The starting design was an antibody Fv against a YlxR domain-containing protein from Bacillota. Every structure here was computed, and every effect on binding was a prediction drawn from the modelled interface, not a measurement.

Target sequence: MRNKKIPLRKCIITGERLPKGELLRIAYSKDGALTIDPTGKAPGRGFYIVKSVEACEKAKKKNAIFHQLKMPEQESFYDELIAYVKSLEESTNG

Starting design: VH: QVQLQESGPGLVKPSETLSLTCTVSGFSVGISPWHWVRQAPGKGLEWLGVILGGGETLYNTPFTSRLTISVDTSKNQFSLKLSSVTAADTAVYYCARGTPFYMDHWGQGTLVTVSS VL: EIVLTQSPDFQSVTPKEKVTITCRASQSVSSLLHWYQQKPDQSPKLLIKHISELESGIPSRFSGSGSGTDFTLTINSLEAEDAATYYCQQSTRLPHTFGQGTKLEIK

Here is the predicted structure of the unmutated complex.
Amino acid sequence: MRNKKIPLRKCIITGERLPKGELLRIAYSKDGALTIDPTGKAPGRGFYIVKSVEACEKAKKKNAIFHQLKMPEQESFYDELIAYVKSLEESTNG
Amino acid sequence: QVQLQESGPGLVKPSETLSLTCTVSGFSVGISPWHWVRQAPGKGLEWLGVILGGGETLYNTPFTSRLTISVDTSKNQFSLKLSSVTAADTAVYYCARGTPFYMDHWGQGTLVTVSS
Amino acid sequence: EIVLTQSPDFQSVTPKEKVTITCRASQSVSSLLHWYQQKPDQSPKLLIKHISELESGIPSRFSGSGSGTDFTLTINSLEAEDAATYYCQQSTRLPHTFGQGTKLEIK
């Protein structure tokens, strides 16, 4: 019986390819807004980012996400992203 | 038009479980983040937690051992269970829709009194 | 936990005057600072998100500003219907926390 392959996705910030479950999906809403999609079930286009506070803070400083998407910078999105990922690290470390 | 309505017992005995339901109209409960917030009489607002679309929950730290937030898509409802209550849990309880970070639609609130 | 301290706790105000409410955080807060209005015997209503973004349907006399640890809600020409308690809320760090509230009453 063959083992089930785990889908890999590329982190938009680091370029690292990781199992989809290890990454956080960001989806576009119909109105063009970015939303955090932890389950990966939101419809439409999306991209993936590592669940690392350090990586997200670096991305905010360089505006790596909106530069790559060719969109105007949204500081509040970076702050929401950082706050969310920080909550995951705090939950995991107890 | 989105509407939220809290329901449940107004009186709960100490050490028992407080159980509330929020009925959602005009919107699917399975899609958006759903929050619970409470307000003790004469006091300010206290965030309890959120359930995200897909079932992941984030709880306020003091409540992590006592609080459960869940969704029932068949009834278009989400719920709060708070175990081992004391008089300090007496409050108006609000359900709310929003992002994980703020609440843009609120229910009317329901008073729950914890008393013998 | 980030503690939000509002000032003043209470203010008696006159219609058409400018009112300023402050919110000071115990730690630096990013753009994730929001304001709510709660009228007597009502649920809270979102006024402003992300420091300064007015929620749809909120009158333009409301505005928000600030950064770091110091934030301000301004009502530029107070109306009688603005008598309420106002709360700031942060979501930069869990748990989400609210200020203790600022109650405005009409003279």

Binder residues carry H: for the heavy chain or L: for the light, and target residues have no prefix. Numbering is sequential along each chain.

The light chain lay along a target helix. L:S30, L:S31, L:L32 and L:H50 covered S76, D79 and E80, with hydrogen bonds from L:S31 to D79 and L:H50 to E80. Farther along, L:L94 touched S87 and L:R93 formed a salt bridge with E90. On the heavy chain, H:F101 rested against I36 and E80, while H:L52 and H:E56 met Y84. Each round was compared with the best design so far, called the reference.

## Round 1: H:P33F

For binding the target, H:P33F was predicted to be beneficial. Proline at this CDR-H1 position had made no stable contact, whereas phenylalanine reached P38, whose ring suits an aromatic partner. H:I31, H:P100 and H:F101 also gained packing on K41, Y84 and A83 respectively, although H:E56 lost its hydrogen bond to Y84. The variant became the reference.

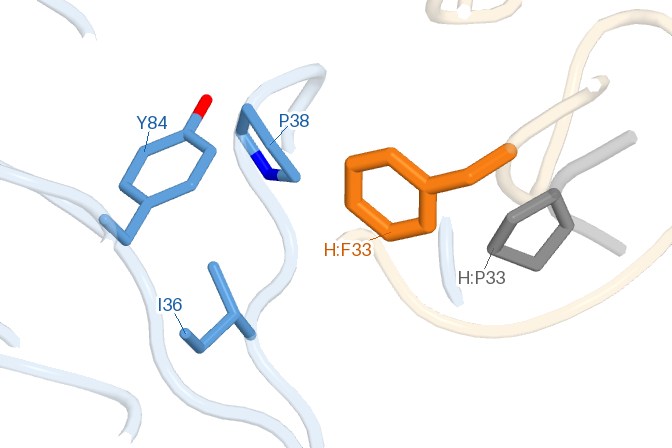
H:P33F near I36, P38 and Y84, with the old side chain gray, the new one orange and target residues blue. Each close-up shows one of several predicted models, with close polar atoms joined by dashes; the text counts only contacts that most of the models share.

## Round 2: L:S30P

The sequence containing L:S30P was predicted to bind more loosely. Serine in CDR-L1 had rested against D79, which proline only grazed. Proline's constrained backbone may have suited the loop poorly, and serine stayed.

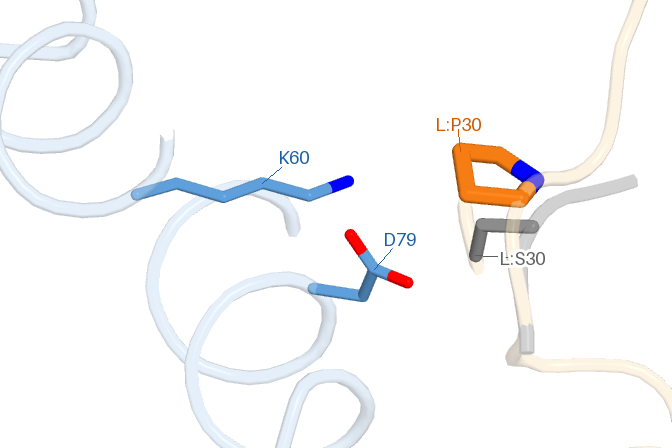
L:S30P with target residues K60 and D79.

## Round 3: L:S30K

With L:S30K, the computed affinity was about level with the reference. Lysine preserved the packing on D79 but brought its positive charge near K86, so attraction and repulsion may have cancelled. The substitution was not kept.

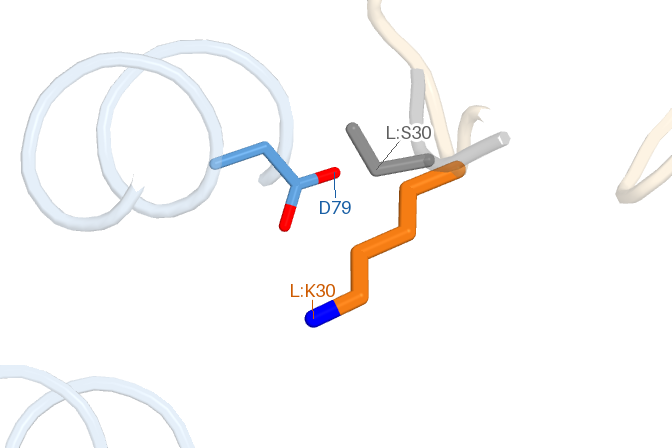
L:S30K beside target residue D79.

## Round 4: L:S31H

L:S31H yielded a binder expected to grip the target less firmly. Histidine kept this CDR-L1 position's hydrogen bonds to D79 and packing on S76, and added contact with E75. However, the L:R93 salt bridge to E90 disappeared, suggesting that fitting the larger ring shifted the light chain. The reference stood.

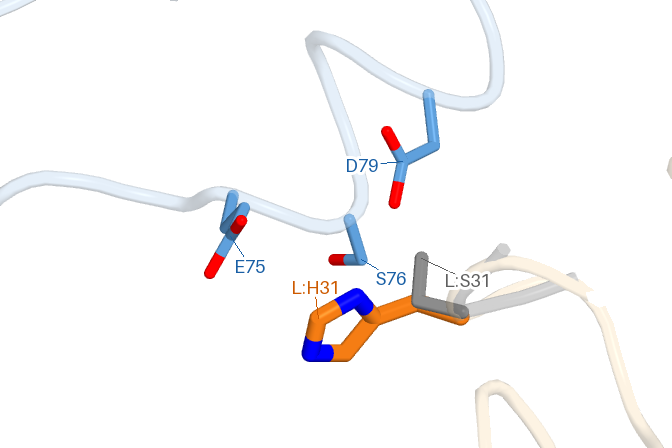
L:S31H among target residues E75, S76 and D79.

## Round 5: H:I31E

As far as predicted binding went, H:I31E was roughly neutral. Isoleucine in CDR-H1 had leaned on K41, but glutamate found no lasting partner despite its complementary charge. Packing by H:P100 on Y84, H:F101 on A83 and L:S31 on S76 also lapsed, and the contacts did not explain why this cost so little. Isoleucine was retained.

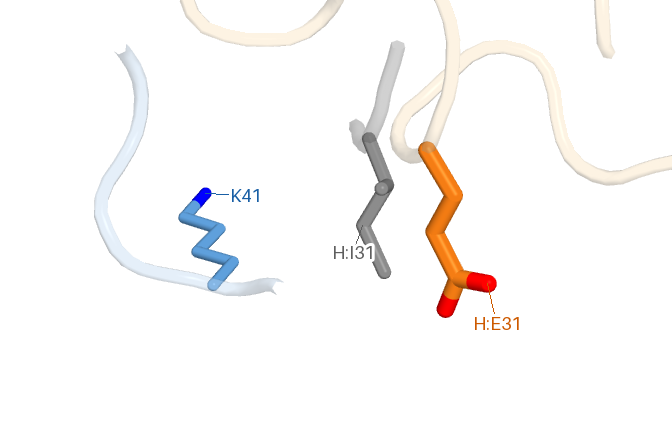
H:I31E beside target residue K41.

## Round 6: L:S31L

The sequence carrying L:S31L was predicted to bind far more loosely and was set aside. It could not be placed reliably on the target, so its contacts were unknown. Leucine is bulkier than serine and lacks a hydroxyl, plausibly a poor match for the charged D79.

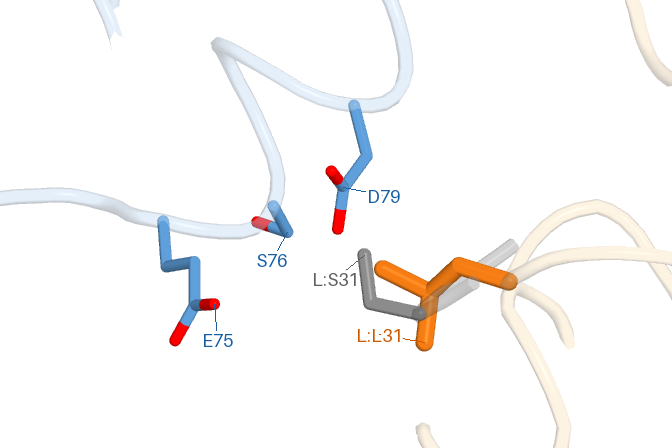
L:S31L with target residues E75, S76 and D79.

## Round 7: L:S31K and L:S91V

L:S31K was paired with L:S91V in CDR-L3, and the computed affinity fell far below the reference. L:S31 had bonded to D79 and L:S91 had brushed A83, but the variant gave no trustworthy binding arrangement and was dropped. Neither substitution could be blamed alone, although the result fitted the earlier losses with larger residues at L:31.

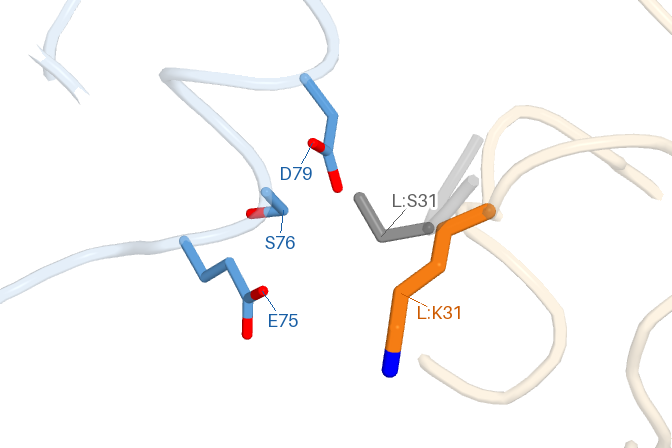
L:S31K with target residues E75, S76 and D79.

## Round 8: H:L52H

H:L52H produced a binder modelled to grip the target far more firmly. In the reference, this CDR-H2 leucine lay against P38, while histidine contacted both P38 and T39. A flat, polar ring may have better suited a loop offering both proline carbons and a threonine hydroxyl. H:F33 also gained I36, though H:I31 lost its packing on K41 and H:F101 its packing on A83. The new reference carried H:P33F and H:L52H.

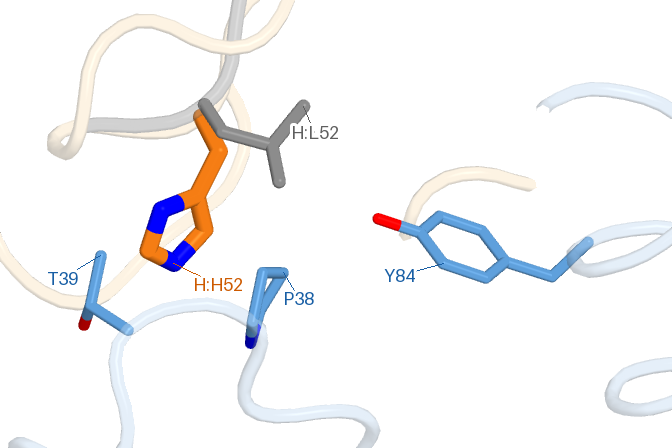
H:L52H near target residues P38, T39 and Y84.

## Round 9: H:H52L and L:T92I

Together, H:H52L and L:T92I were strongly detrimental to predicted binding. Restoring leucine gave up T39, and H:F33 slipped off I36. In CDR-L3, threonine had skimmed A83, and isoleucine only skimmed D79 and A83. Round 8 pointed to the loss of histidine as the likely cause, but the effect of L:T92I alone remained unknown. Neither was kept.

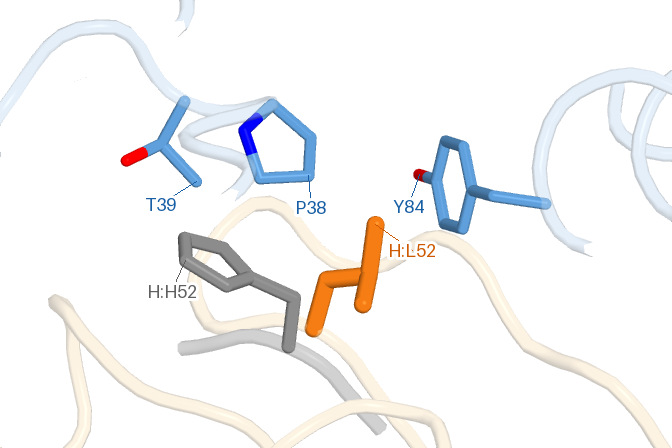
H:H52L near target residues P38, T39 and Y84.

## Round 10: H:F33Q

The sequence containing H:F33Q was expected to bind much more loosely. Phenylalanine had covered I36 and P38, whereas glutamine hardly reached I36. A flexible, polar amide was probably a poor replacement for a broad ring on this nonpolar patch, and the reference stood.

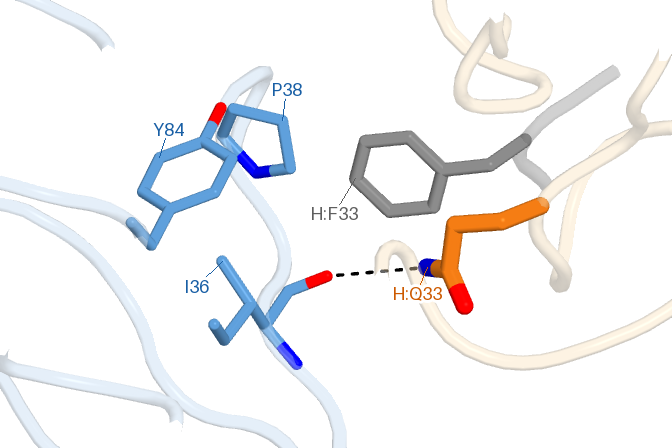
H:F33Q with target residues I36, P38 and Y84.

## Round 11: H:F33H

With H:F33H, the predicted affinity was lowered relative to the reference. Histidine made only glancing contact with I36 and P38. The loss was milder than with glutamine, suggesting that a ring helped but that phenylalanine's size and hydrophobicity mattered too. Phenylalanine stayed.

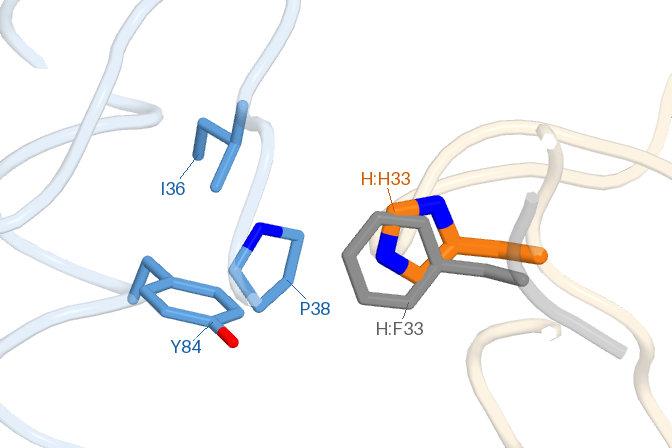
H:F33H with target residues I36, P38 and Y84.

## Round 12: H:G54H and H:E56Q

H:G54H and H:E56Q yielded a binder predicted to hold the target less firmly. In CDR-H2, the glycine had only grazed T39, and the glutamate P38. Now H:H54 pressed against T39 and K41, while H:Q56 lay on P38 and hydrogen-bonded to Y84. These added contacts did not explain the loss. Glycine may have allowed a backbone shape that histidine could not, but the substitutions were not tested separately, and both were dropped.

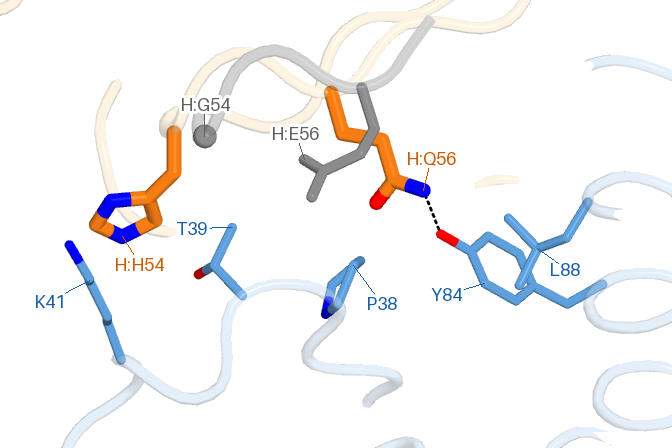
H:G54H and H:E56Q with target residues P38, T39, K41, Y84 and L88.

## Round 13: H:F101L

For modelled binding, H:F101L was detrimental. The CDR-H3 phenylalanine had spanned I36, E80 and Y84, whereas leucine met E80 and A83. Leucine was still hydrophobic, so its shape may have been the poorer fit. The reference was unchanged.

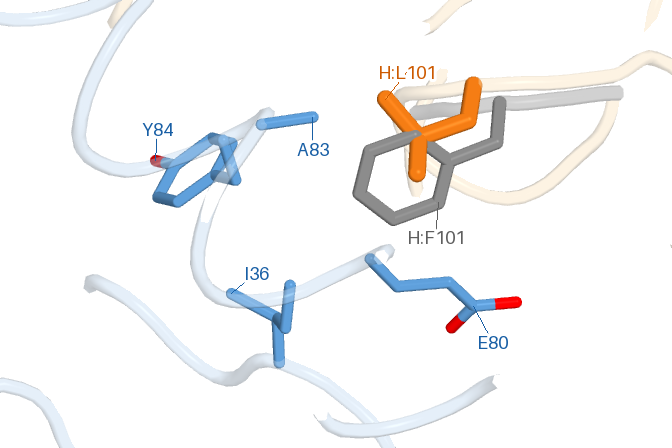
H:F101L among target residues I36, E80, A83 and Y84.

## Round 14: H:F33P

The sequence with H:F33P was computed to bind far more loosely. Returning to the starting proline removed the packing on I36 and P38, and H:L58 lost contact with S87. Histidine at H:52 evidently could not stand in for the phenylalanine, which was retained.

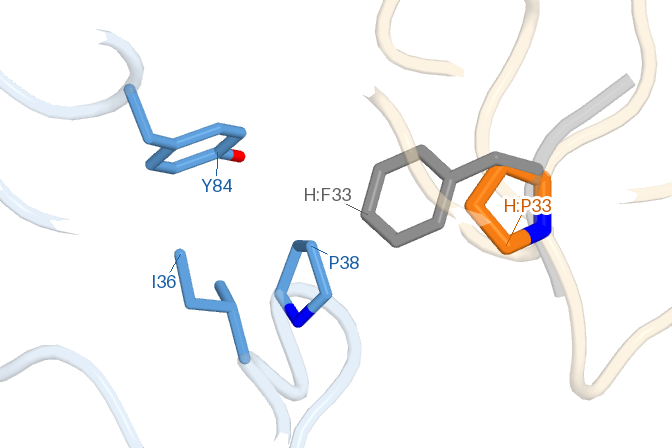
H:F33P near target residues I36, P38 and Y84.

## Round 15: H:P100F and L:L94N

H:P100F came with L:L94N, and the predicted affinity rose above the reference. In CDR-H3, proline had touched Y84, while phenylalanine extended across Y84 and S87. In CDR-L3, leucine had rested on S87, while asparagine merely brushed E90. H:E56 regained its hydrogen bond to Y84, although H:F33 lost I36 and H:L58 lost S87. The new ring may have taken over the surface that leucine vacated, but neither substitution could be credited alone. Both entered the reference.

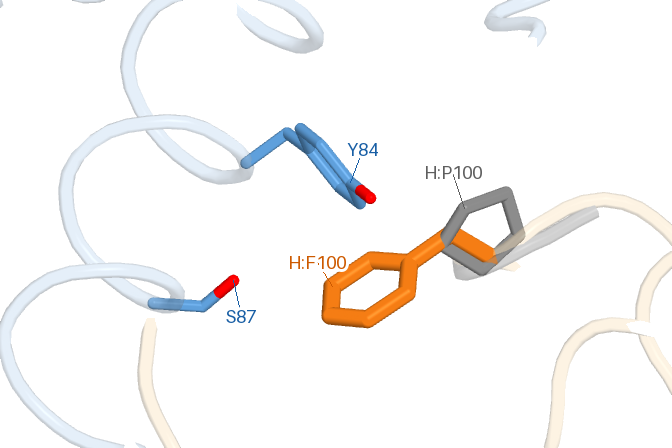
H:P100F beside target residues Y84 and S87.

## Round 16: H:F101I

H:F101I gave a binder expected to grip about as firmly as the reference. Isoleucine kept E80 but gave up I36 and Y84, and L:H50 lost its hydrogen bond to E80. New packing by H:F33 on I36, H:L58 on S87 and H:F100 on A83 may have compensated. Because leucine had been tried in a different reference, the two side chains could not be compared directly. Phenylalanine stayed.

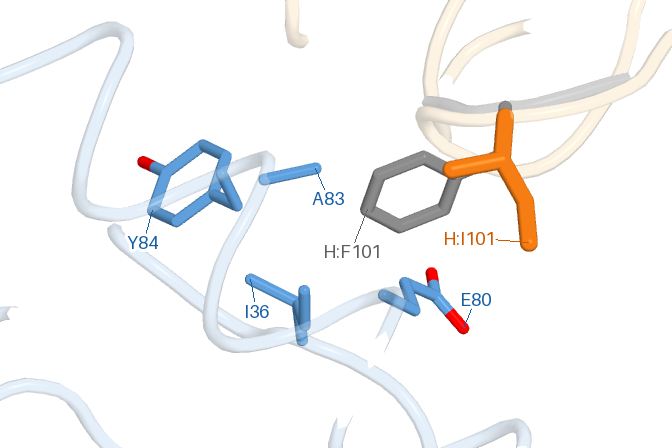
H:F101I among target residues I36, E80, A83 and Y84.

## Round 17: H:I31S and H:F100I

In combination, H:I31S and H:F100I were predicted to be detrimental to binding. Serine lost the faint contacts of H:I31 with K41, A42 and P43, while H:I100 kept Y84 and traded S87 for I36. H:F33 and H:E56 lost their interactions with Y84, and H:H52 lost T39. These losses apparently outweighed new packing by H:E56 on P38 and a restored salt bridge from L:R93 to E90. Each substitution's share was unresolved, and neither was kept.

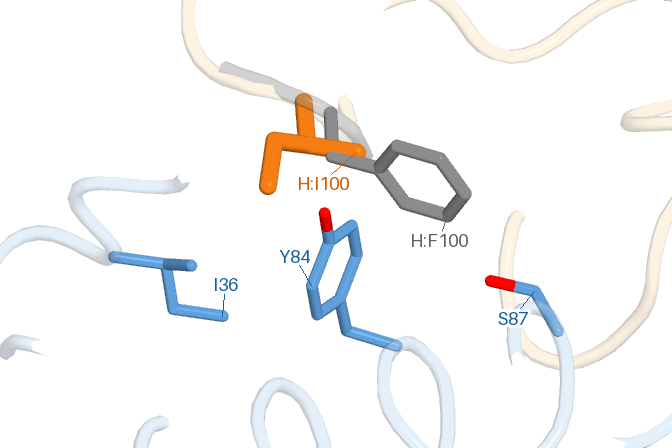
H:F100I with target residues I36, Y84 and S87.

## What the predictions favored

The best design was the reference from round 15, carrying H:P33F, H:L52H, H:P100F and L:L94N. Its interface was modelled with confidence, and its predicted binding was far better than that of the start.

Final design: VH: QVQLQESGPGLVKPSETLSLTCTVSGFSVGISFWHWVRQAPGKGLEWLGVIHGGGETLYNTPFTSRLTISVDTSKNQFSLKLSSVTAADTAVYYCARGTFFYMDHWGQGTLVTVSS VL: EIVLTQSPDFQSVTPKEKVTITCRASQSVSSLLHWYQQKPDQSPKLLIKHISELESGIPSRFSGSGSGTDFTLTINSLEAEDAATYYCQQSTRNPHTFGQGTKLEIK

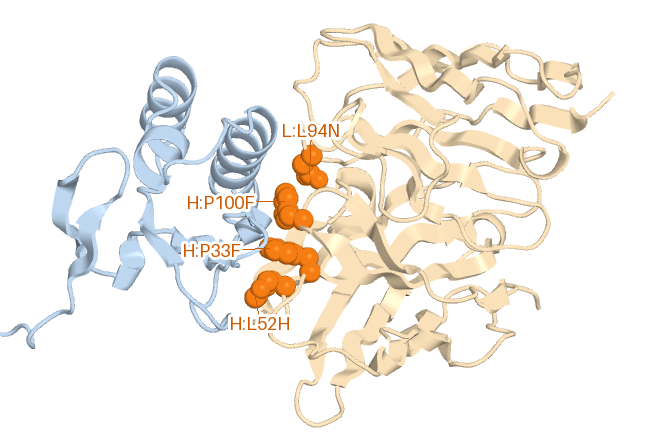
The whole final complex, with the target pale blue, the binder pale orange and side chains that differ from the start as orange spheres.

On the heavy chain, the predictions favored rings against the target's I36 to T39 stretch and the helix around Y84. The clearest preferences were hydrophobic phenylalanine at H:33, against P38 and Y84, and polar histidine at H:52, against P38 and T39. Phenylalanine at H:100, covering Y84 and S87, was favored together with asparagine at L:94. At H:101, phenylalanine bridged I36, E80 and Y84, though isoleucine was tolerated in the final background.

On the light chain, the predictions favored a small serine at L:31 hydrogen-bonding to D79, with L:L32 and L:H50 alongside on the acidic part of the helix. Adding a complementary charge at L:30 or H:31 brought no predicted gain. The changes to avoid were larger residues at L:31, proline at L:30, proline or polar residues at H:33, leucine at H:52 or H:101, and the pairing of H:G54H with H:E56Q.